# Reading a nanobody interface on a Nudix hydrolase domain

The surface this nanobody covers is part helix, part strand, with a loop alongside, and it mixes hydrophobic side chains with charged groups and exposed backbone. It belongs to a Nudix hydrolase domain-containing protein from Candidatus Magasanikbacteria. Every structure and binding effect here comes from computation, not measurement.

Target sequence: MKNDDKKIYLGVYGIFIQNEKILVIKKARGPYTGQYDLPGGGLNFDENVEDALKREFVEETNAVIKETNLIGINEYRCQYKKEDGKMKDFHHLGIYYKVDITVENLKTSPDGQDSNGALFVDIKDLNSKNTSPIAFGMILKAYTLSSTTKSTTENN

Starting nanobody: QVQLVESGGGSVQAGGSLRLSCAASGNISSFYALGWFRQGPGKEREGVASILTVNRITYYTDSVKGRFTISQDNAKNTIYLQMNSLKPEDTAMYFCAGPGDGAFDPLDPRSYKYWGRGTQVTVSS

Computed backbone of the complex, before any changes:
Amino acid sequence: MKNDDKKIYLGVYGIFIQNEKILVIKKARGPYTGQYDLPGGGLNFDENVEDALKREFVEETNAVIKETNLIGINEYRCQYKKEDGKMKDFHHLGIYYKVDITVENLKTSPDGQDSNGALFVDIKDLNSKNTSPIAFGMILKAYTLSSTTKSTTENN
Amino acid sequence: QVQLVESGGGSVQAGGSLRLSCAASGNISSFYALGWFRQGPGKEREGVASILTVNRITYYTDSVKGRFTISQDNAKNTIYLQMNSLKPEDTAMYFCAGPGDGAFDPLDPRSYKYWGRGTQVTVSS
Repeated sequence: MKNDDKKIYLGVYGIFIQNEKILVIKKARGPYTGQYDLPGGGLNFDENVEDALKREFVEETNAVIKETNLIGINEYRCQYKKEDGKMKDFHHLGIYYKVDITVENLKTSPDGQDSNGALFVDIKDLNSKNTSPIAFGMILKAYTLSSTTKSTTENN
Repeated sequence: QVQLVESGGGSVQAGGSLRLSCAASGNISSFYALGWFRQGPGKEREGVASILTVNRITYYTDSVKGRFTISQDNAKNTIYLQMNSLKPEDTAMYFCAGPGDGAFDPLDPRSYKYWGRGTQVTVSS
């Protein structure tokens, strides 16, 4: 018998890198709790993907997105043990954009939901233990692409 | 097409050392990570060591910690695996790999898309 309650968690996320630092949030809930993750989140039914991304950035970081460029998709599947001792399947699908932003007052405090605040982190301090597995490779990929281009602002 | 080419495999007695090399077509720094994986007889492919090209953080499976060292030489466009104090259990085909799309776990073969053809390491007692 199929379980009709199963669903894929779909989110949209943005990568902003400036001066060797990346804008992240600290996760407050879910399988990535306590790890760095990217600002973003789920889509409302009536939202376009980029509109959801812009909404989530304001909500989680106070940043206003100016431009978006699609990087790609990632997914992550894992099993983790719930408090009742049973294994739970988790399936996360993410859409990832490189973004340009403006921000006056970065939201550094918890939002009472999924984020314990936004911050800039030096990319060299990220590792597989402190960064969500779905975001980690996308961050490194985006950074590597930026590092191979000499005058990226002139080409964008 | 990115290609990865391993070399340096061979036969060695237990307690010996070998150094594996993995050369990439194109710039090795275009990969955000590179790893060594191995597959022994009748076993599944497993992670051995990996390195992040951005920050040089390294990862090792427990059975090789203290014996194996992964390193990166951008001038030679190569990563290395120095294998010391080799044991018969280290006998395997060793593969160099680069990550694909998807979630990234440095020692999980499912995170990797670009694979070399492998080099055989045989450790006799």

Residues are numbered sequentially along each chain, not by an antibody scheme. Each mutant carries replacements in the nanobody and is compared with the template, the best design so far.

## 1. G102R

Does G102R enhance the nanobody's modelled binding?

Prediction: No, it reduces binding. Gly102, in CDR3, hydrogen-bonds through its backbone to the target's Asn74. Arginine keeps that bond but adds nothing, while the binder's Phe104 loses contact with the target's Gly137. The long, charged side chain seems to bring bulk without finding a partner.

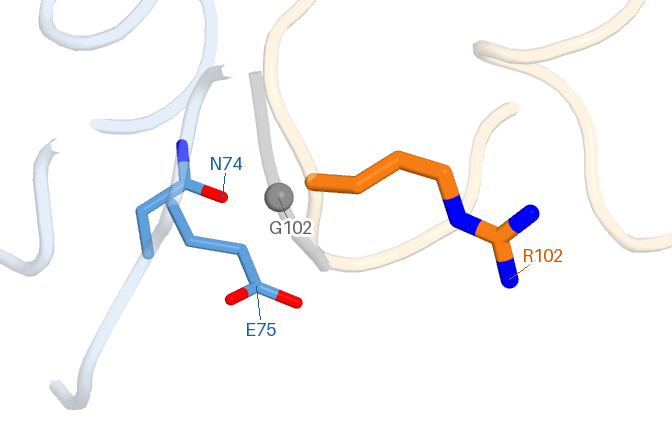
G102R near the target's Asn74 and Glu75, with the old side chain gray, the new one orange and target residues blue. In every panel, a dashed line is a polar contact in that particular model; the text counts only contacts that most of the models share.

## 2. V54L

Does V54L sacrifice predicted binding strength?

Prediction: Yes, strength is sacrificed. In CDR2, valine and leucine both rest against the target's helical Tyr143. Leucine is longer and branches farther from the backbone, but the unchanged contact leaves the loss unexplained.

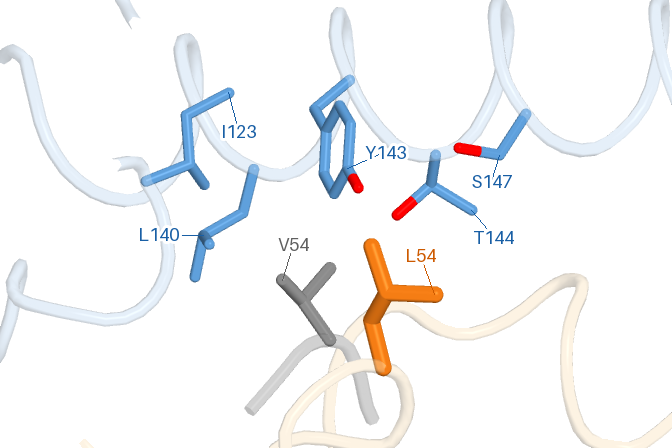
V54L with the target's Ile123, Leu140, Tyr143, Thr144 and Ser147.

## 3. F104M

Is F104M expected to increase affinity?

Prediction: No; a large decrease is expected. Phe104, in CDR3, lies against the target's helical Phe136 and Gly137 and forms a backbone hydrogen bond with Pro133. With methionine, no reliable binding pose emerges. Glycine leaves room on a helix surface, which a flat ring probably covers better than a flexible chain.

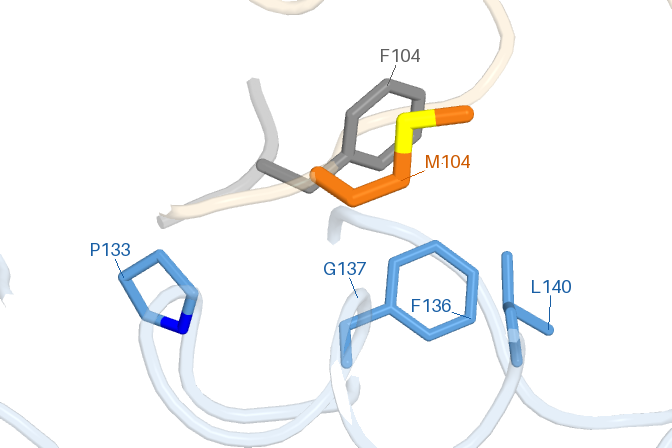
F104M with the target's Pro133, Phe136, Gly137 and Leu140.

## 4. G102Y, F104Y and R110K

Would ordering G102Y, F104Y and R110K together give me a better predicted binder?

Prediction: Yes, a better binder. All three lie in CDR3. Tyr102 keeps the bond to the target's Asn74, settles against Glu75 and Tyr76, and hydrogen-bonds to the backbone of Arg77. Tyr104 makes the same contacts as phenylalanine, and neither residue at 110 steadily touches the target.

The binder's Ala103 gains contact with the target's Ile134, while its Asn55 leaves the target's Lys124. This mutant becomes the template, though it cannot alone show which replacement helps.

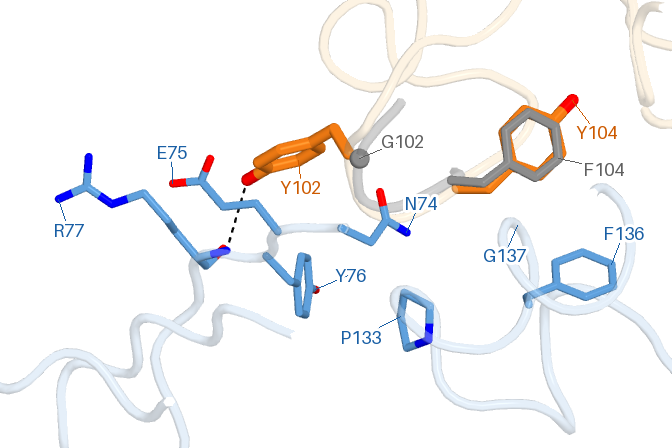
G102Y and F104Y with the target's Asn74 to Arg77, Pro133, Phe136 and Gly137.

## 5. Y102G

Does Y102G enhance modelled binding?

Prediction: No, it reduces binding. Glycine retains the bond to the target's Asn74 but gives up Glu75, Tyr76 and Arg77, and the binder's Ala103 loses the target's Ile134. Added CDR2 contacts with the target's Lys124, Leu126 and Phe136 do not compensate. This reversal isolates Tyr102 as a contributor, probably because its ring covers the strand while its hydroxyl reaches the backbone.

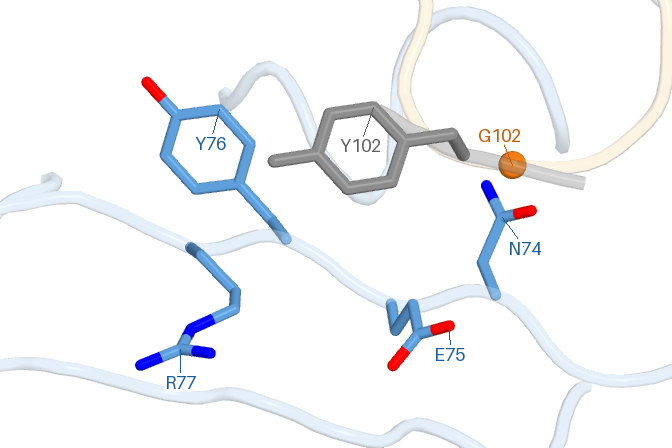
Y102G beside the target's Asn74, Glu75, Tyr76 and Arg77.

## 6. Y59L

Does Y59L sacrifice predicted binding strength?

Prediction: Yes, a great deal, and the pose becomes uncertain. In the template, CDR2's Tyr59 only grazes the target's Asn127, Ser128 and Phe136, too little to explain such a loss. It hydrogen-bonds to Ser128's backbone in the starting design, which leucine's side chain cannot do, and it may also support the nanobody's loops.

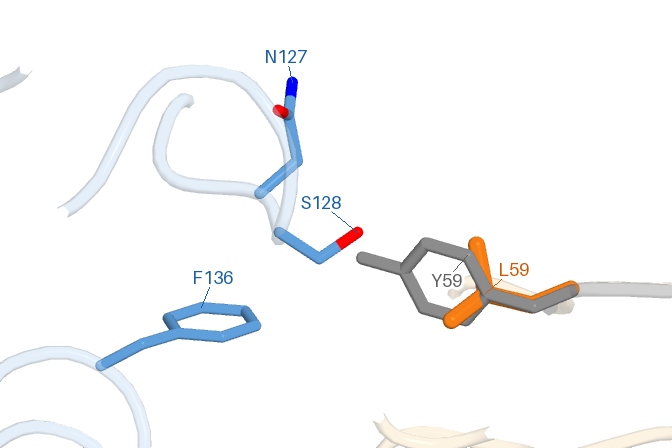
Y59L laid onto the template's pose, near the target's Asn127, Ser128 and Phe136.

## 7. D101L, Y102H and P106K

Are D101L, Y102H and P106K together expected to increase affinity?

Prediction: No; a large decrease is expected, with no dependable pose. These CDR3 replacements remove a negative charge near the target's Lys141, shorten the ring lying along its strand, and take away the rigid proline touching its Ser128. Any of them could be responsible.

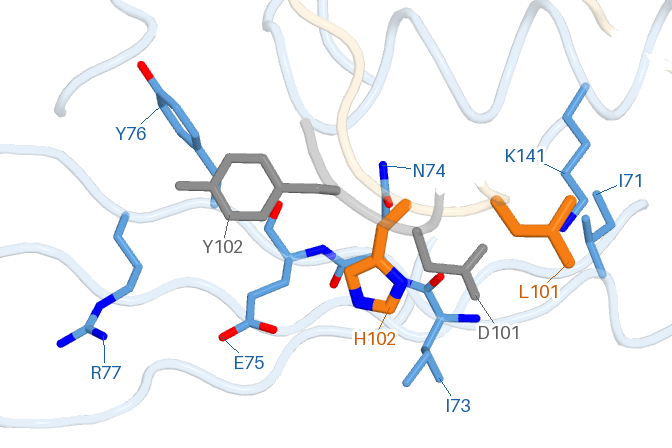
D101L and Y102H laid onto the template's pose, with the target's Ile73 to Arg77 and Lys141.

## 8. Y102I

Would ordering Y102I give me a better predicted binder?

Prediction: No, a much worse binder. Isoleucine merely brushes the target's Asn74 and Glu75, losing tyrosine's packing and even the backbone bond that glycine and arginine keep. The binder's Ala103 also leaves the target's Ile134. Branching next to the backbone may hinder the loop's approach to the strand.

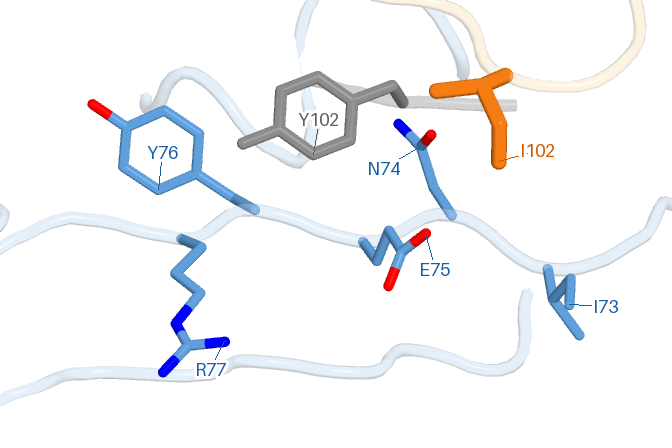
Y102I with the target's Ile73 to Arg77.

## 9. F31Y

Does F31Y enhance modelled binding?

Prediction: No, it reduces binding. Neither ring at this CDR1 position makes lasting contact with the target, yet the binder's Ala103 loses the target's Ile134. The added hydroxyl may act indirectly, but the contacts do not show how.

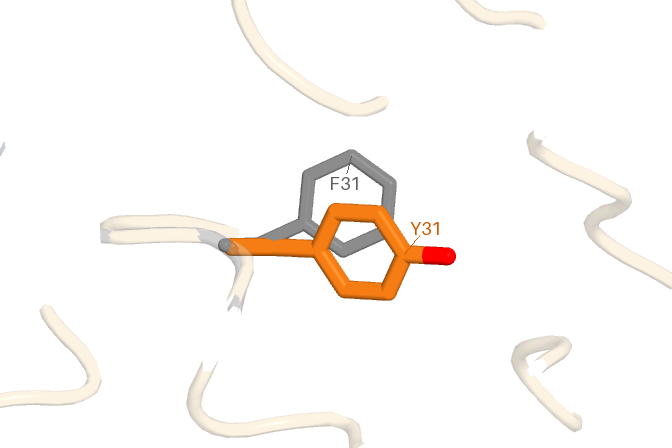
F31Y, with no target residue close enough to draw.

## 10. Y102W, Y104R and P106E

Do Y102W, Y104R and P106E together sacrifice predicted binding strength?

Prediction: Yes, severely, and no trustworthy pose remains. Tryptophan enlarges the ring at the target's strand and lacks tyrosine's hydroxyl. Arginine puts charge where a ring covers the target's Phe136 and Gly137, and glutamate displaces the proline beside its Ser128. Each could plausibly harm CDR3's fit, but their effects cannot be separated.

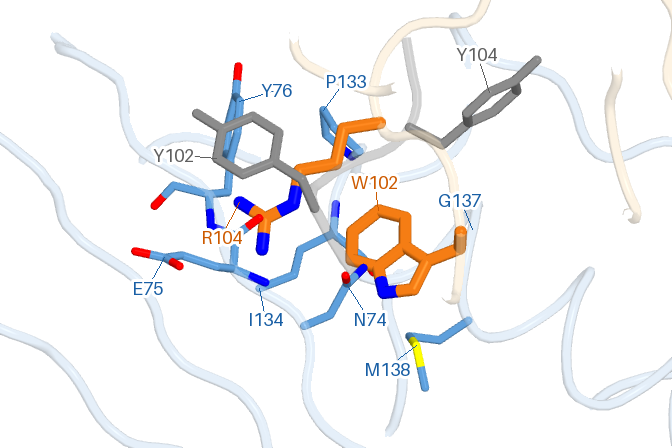
Y102W and Y104R laid onto the template's pose, with the target's Asn74 to Tyr76, Pro133, Ile134, Gly137 and Met138.

## 11. Y104F

Is Y104F expected to increase affinity?

Prediction: Yes, an increase is expected. Phenylalanine keeps tyrosine's contacts with the target's Pro133, Phe136 and Gly137 and also reaches Leu140. This nonpolar patch apparently prefers a ring without a hydroxyl, suggesting that mutant 4 improves despite F104Y. The new template keeps G102Y and R110K and restores Phe104.

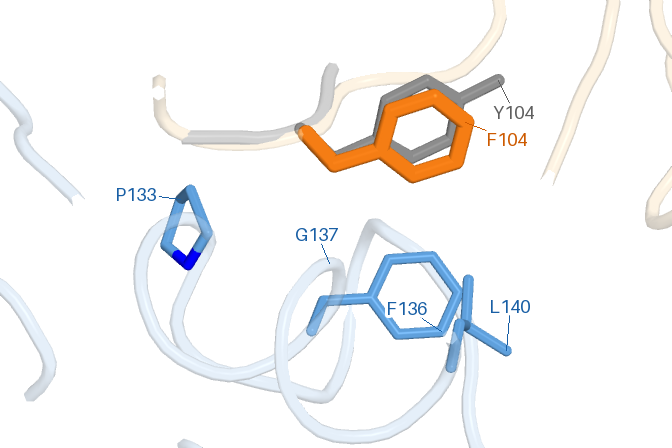
Y104F with the target's Pro133, Phe136, Gly137 and Leu140.

## 12. P106W

Would ordering P106W give me a better predicted binder?

Prediction: No, a much worse binder. Proline touches the target's loop at Ser128, whereas tryptophan moves onto Phe136, Gly137 and Leu140, the patch that the binder's Phe104 uses. The pose shifts. CDR2 gains contacts, but the binder's Tyr102 loses its hold on the target's Asn74, Tyr76 and Arg77. The extra bulk seems to pull CDR3 away from the strand.

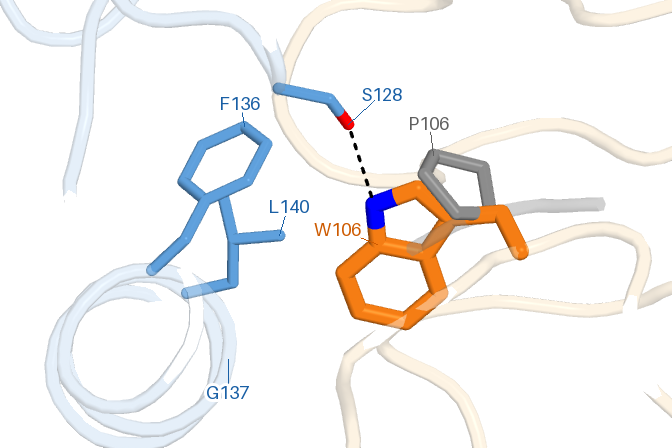
P106W with the target's Ser128, Phe136, Gly137 and Leu140.

## 13. N55L

Does N55L enhance modelled binding?

Prediction: Yes, it enhances binding. Asn55, in CDR2, only skims the target's Tyr143, while leucine sits against it. A hydrophobic side chain likely suits that ring better than a polar amide does. Although the binder's Pro106 loses contact with the target's Ser128, this mutant becomes the template.

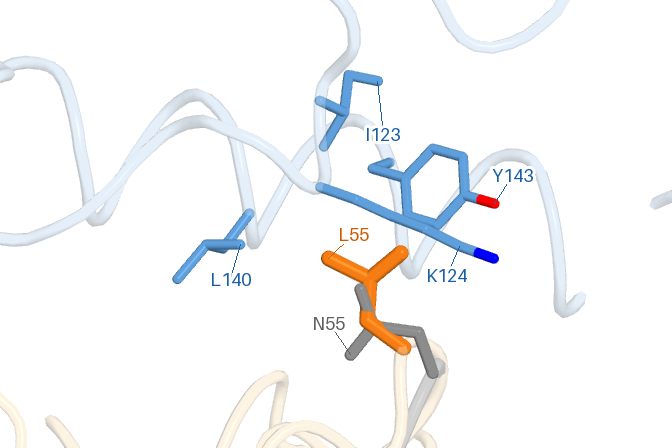
N55L with the target's Ile123, Lys124, Leu140 and Tyr143.

## 14. V54I, D101L and Y102G

Do V54I, D101L and Y102G together sacrifice predicted binding strength?

Prediction: Yes, strength is sacrificed. Ile54 matches valine's contacts with the target's Tyr143, Thr144 and Ser147. Leu101 cannot form aspartate's salt bridge with the target's Lys141, and Gly102 keeps only the bond to Asn74.

The binder's Ala103 and Phe104 also lose their backbone bonds to the target's Glu75 and Pro133, and its Pro106 leaves Phe136. Y102G is unfavorable alone in mutant 5, so the other replacements cannot be judged individually.

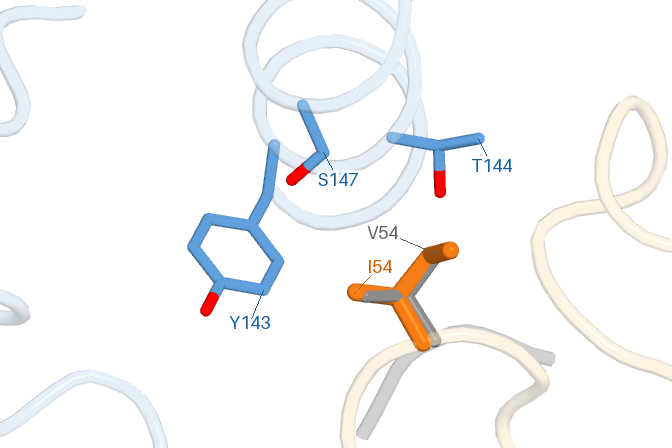
V54I with the target's Tyr143, Thr144 and Ser147.

## 15. Y32S

Is Y32S expected to increase affinity?

Prediction: No; a decrease is expected. CDR1's Tyr32 spans the target's helix across Gly137, Leu140, Lys141 and Thr144. Serine reaches only Leu140, and the binder's Pro106 loses the target's Phe136. A hydroxyl alone appears unable to stand in for the ring's broad surface.

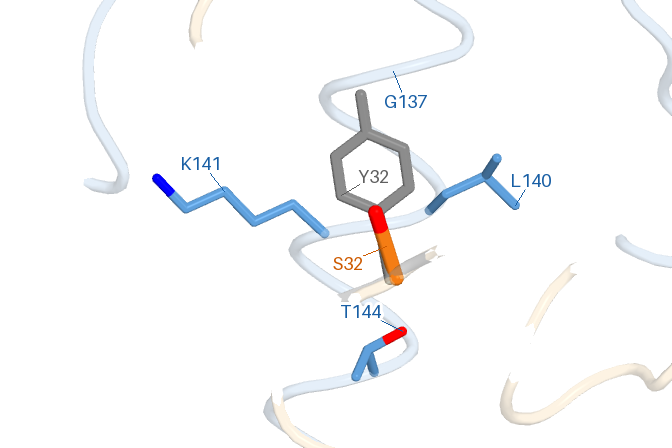
Y32S with the target's Gly137, Leu140, Lys141 and Thr144.

## 16. F104D

Would ordering F104D give me a better predicted binder?

Prediction: No, a far worse binder, without a convincing pose. Aspartate removes the ring covering the target's Phe136, Gly137 and Leu140. Burying a small, charged group against this nonpolar patch would probably cost hydration with little in return.

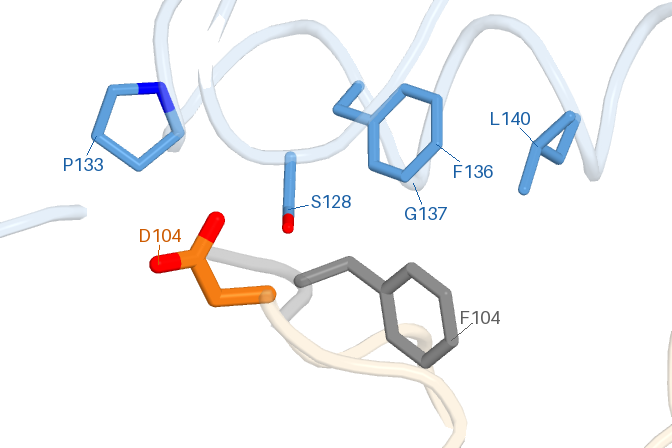
F104D with the target's Ser128, Pro133, Phe136, Gly137 and Leu140.

## 17. S29D

Does S29D enhance modelled binding?

Prediction: No, binding is essentially unaltered. Ser29, in CDR1, lightly touches the target's Thr144 and Thr148, and aspartate also grazes Leu145. The binder's Ser30 gains contact with the target's Lys141 and Leu145, without clear benefit. This position seems peripheral enough to tolerate charge, and the template stays.

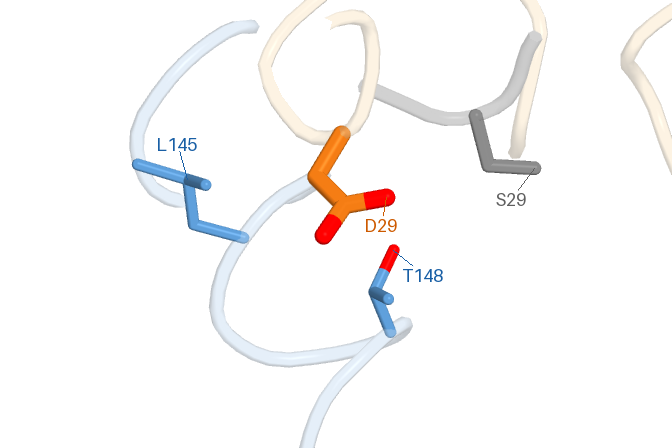
S29D near the target's Leu145 and Thr148, with the old binder laid onto the new pose.

## What this target wants from a binder

The best design is mutant 13, carrying N55L, G102Y and R110K. It is predicted to bind far better than the starting nanobody, with a confidently modelled interface. R110K is carried along without evidence of its own benefit.

Final nanobody: QVQLVESGGGSVQAGGSLRLSCAASGNISSFYALGWFRQGPGKEREGVASILTVLRITYYTDSVKGRFTISQDNAKNTIYLQMNSLKPEDTAMYFCAGPGDYAFDPLDPKSYKYWGRGTQVTVSS

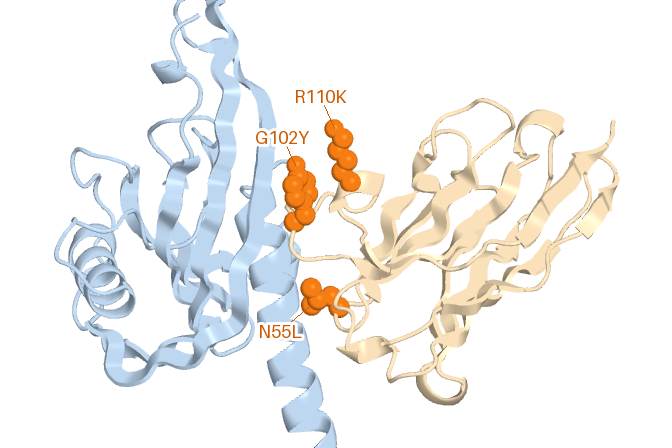
The final complex, with the target pale blue, the binder pale orange and side chains that differ from the start as orange spheres.

The predictions favor a CDR3 that bridges strand and helix. Tyrosine at binder position 102 covers the target's strand and bonds to its backbone, helped by Ala103. Phenylalanine at 104 suits the target's Phe136, Gly137 and Leu140. The binder's Asp101 pairs with the target's Lys141, though its contribution is never isolated.

Along the helix, the predictions favor the binder's broad Tyr32, with hydrophobic Val54 and Leu55 against the target's Tyr143. They also favor keeping the binder's Phe31, Tyr59 and Pro106, despite their slight or absent contacts.

They argue against flexible or polar side chains at 104, glycine, arginine or isoleucine at 102, a small residue at 32, leucine at 54, and bulk at 106 that gains helix contact at the strand's expense.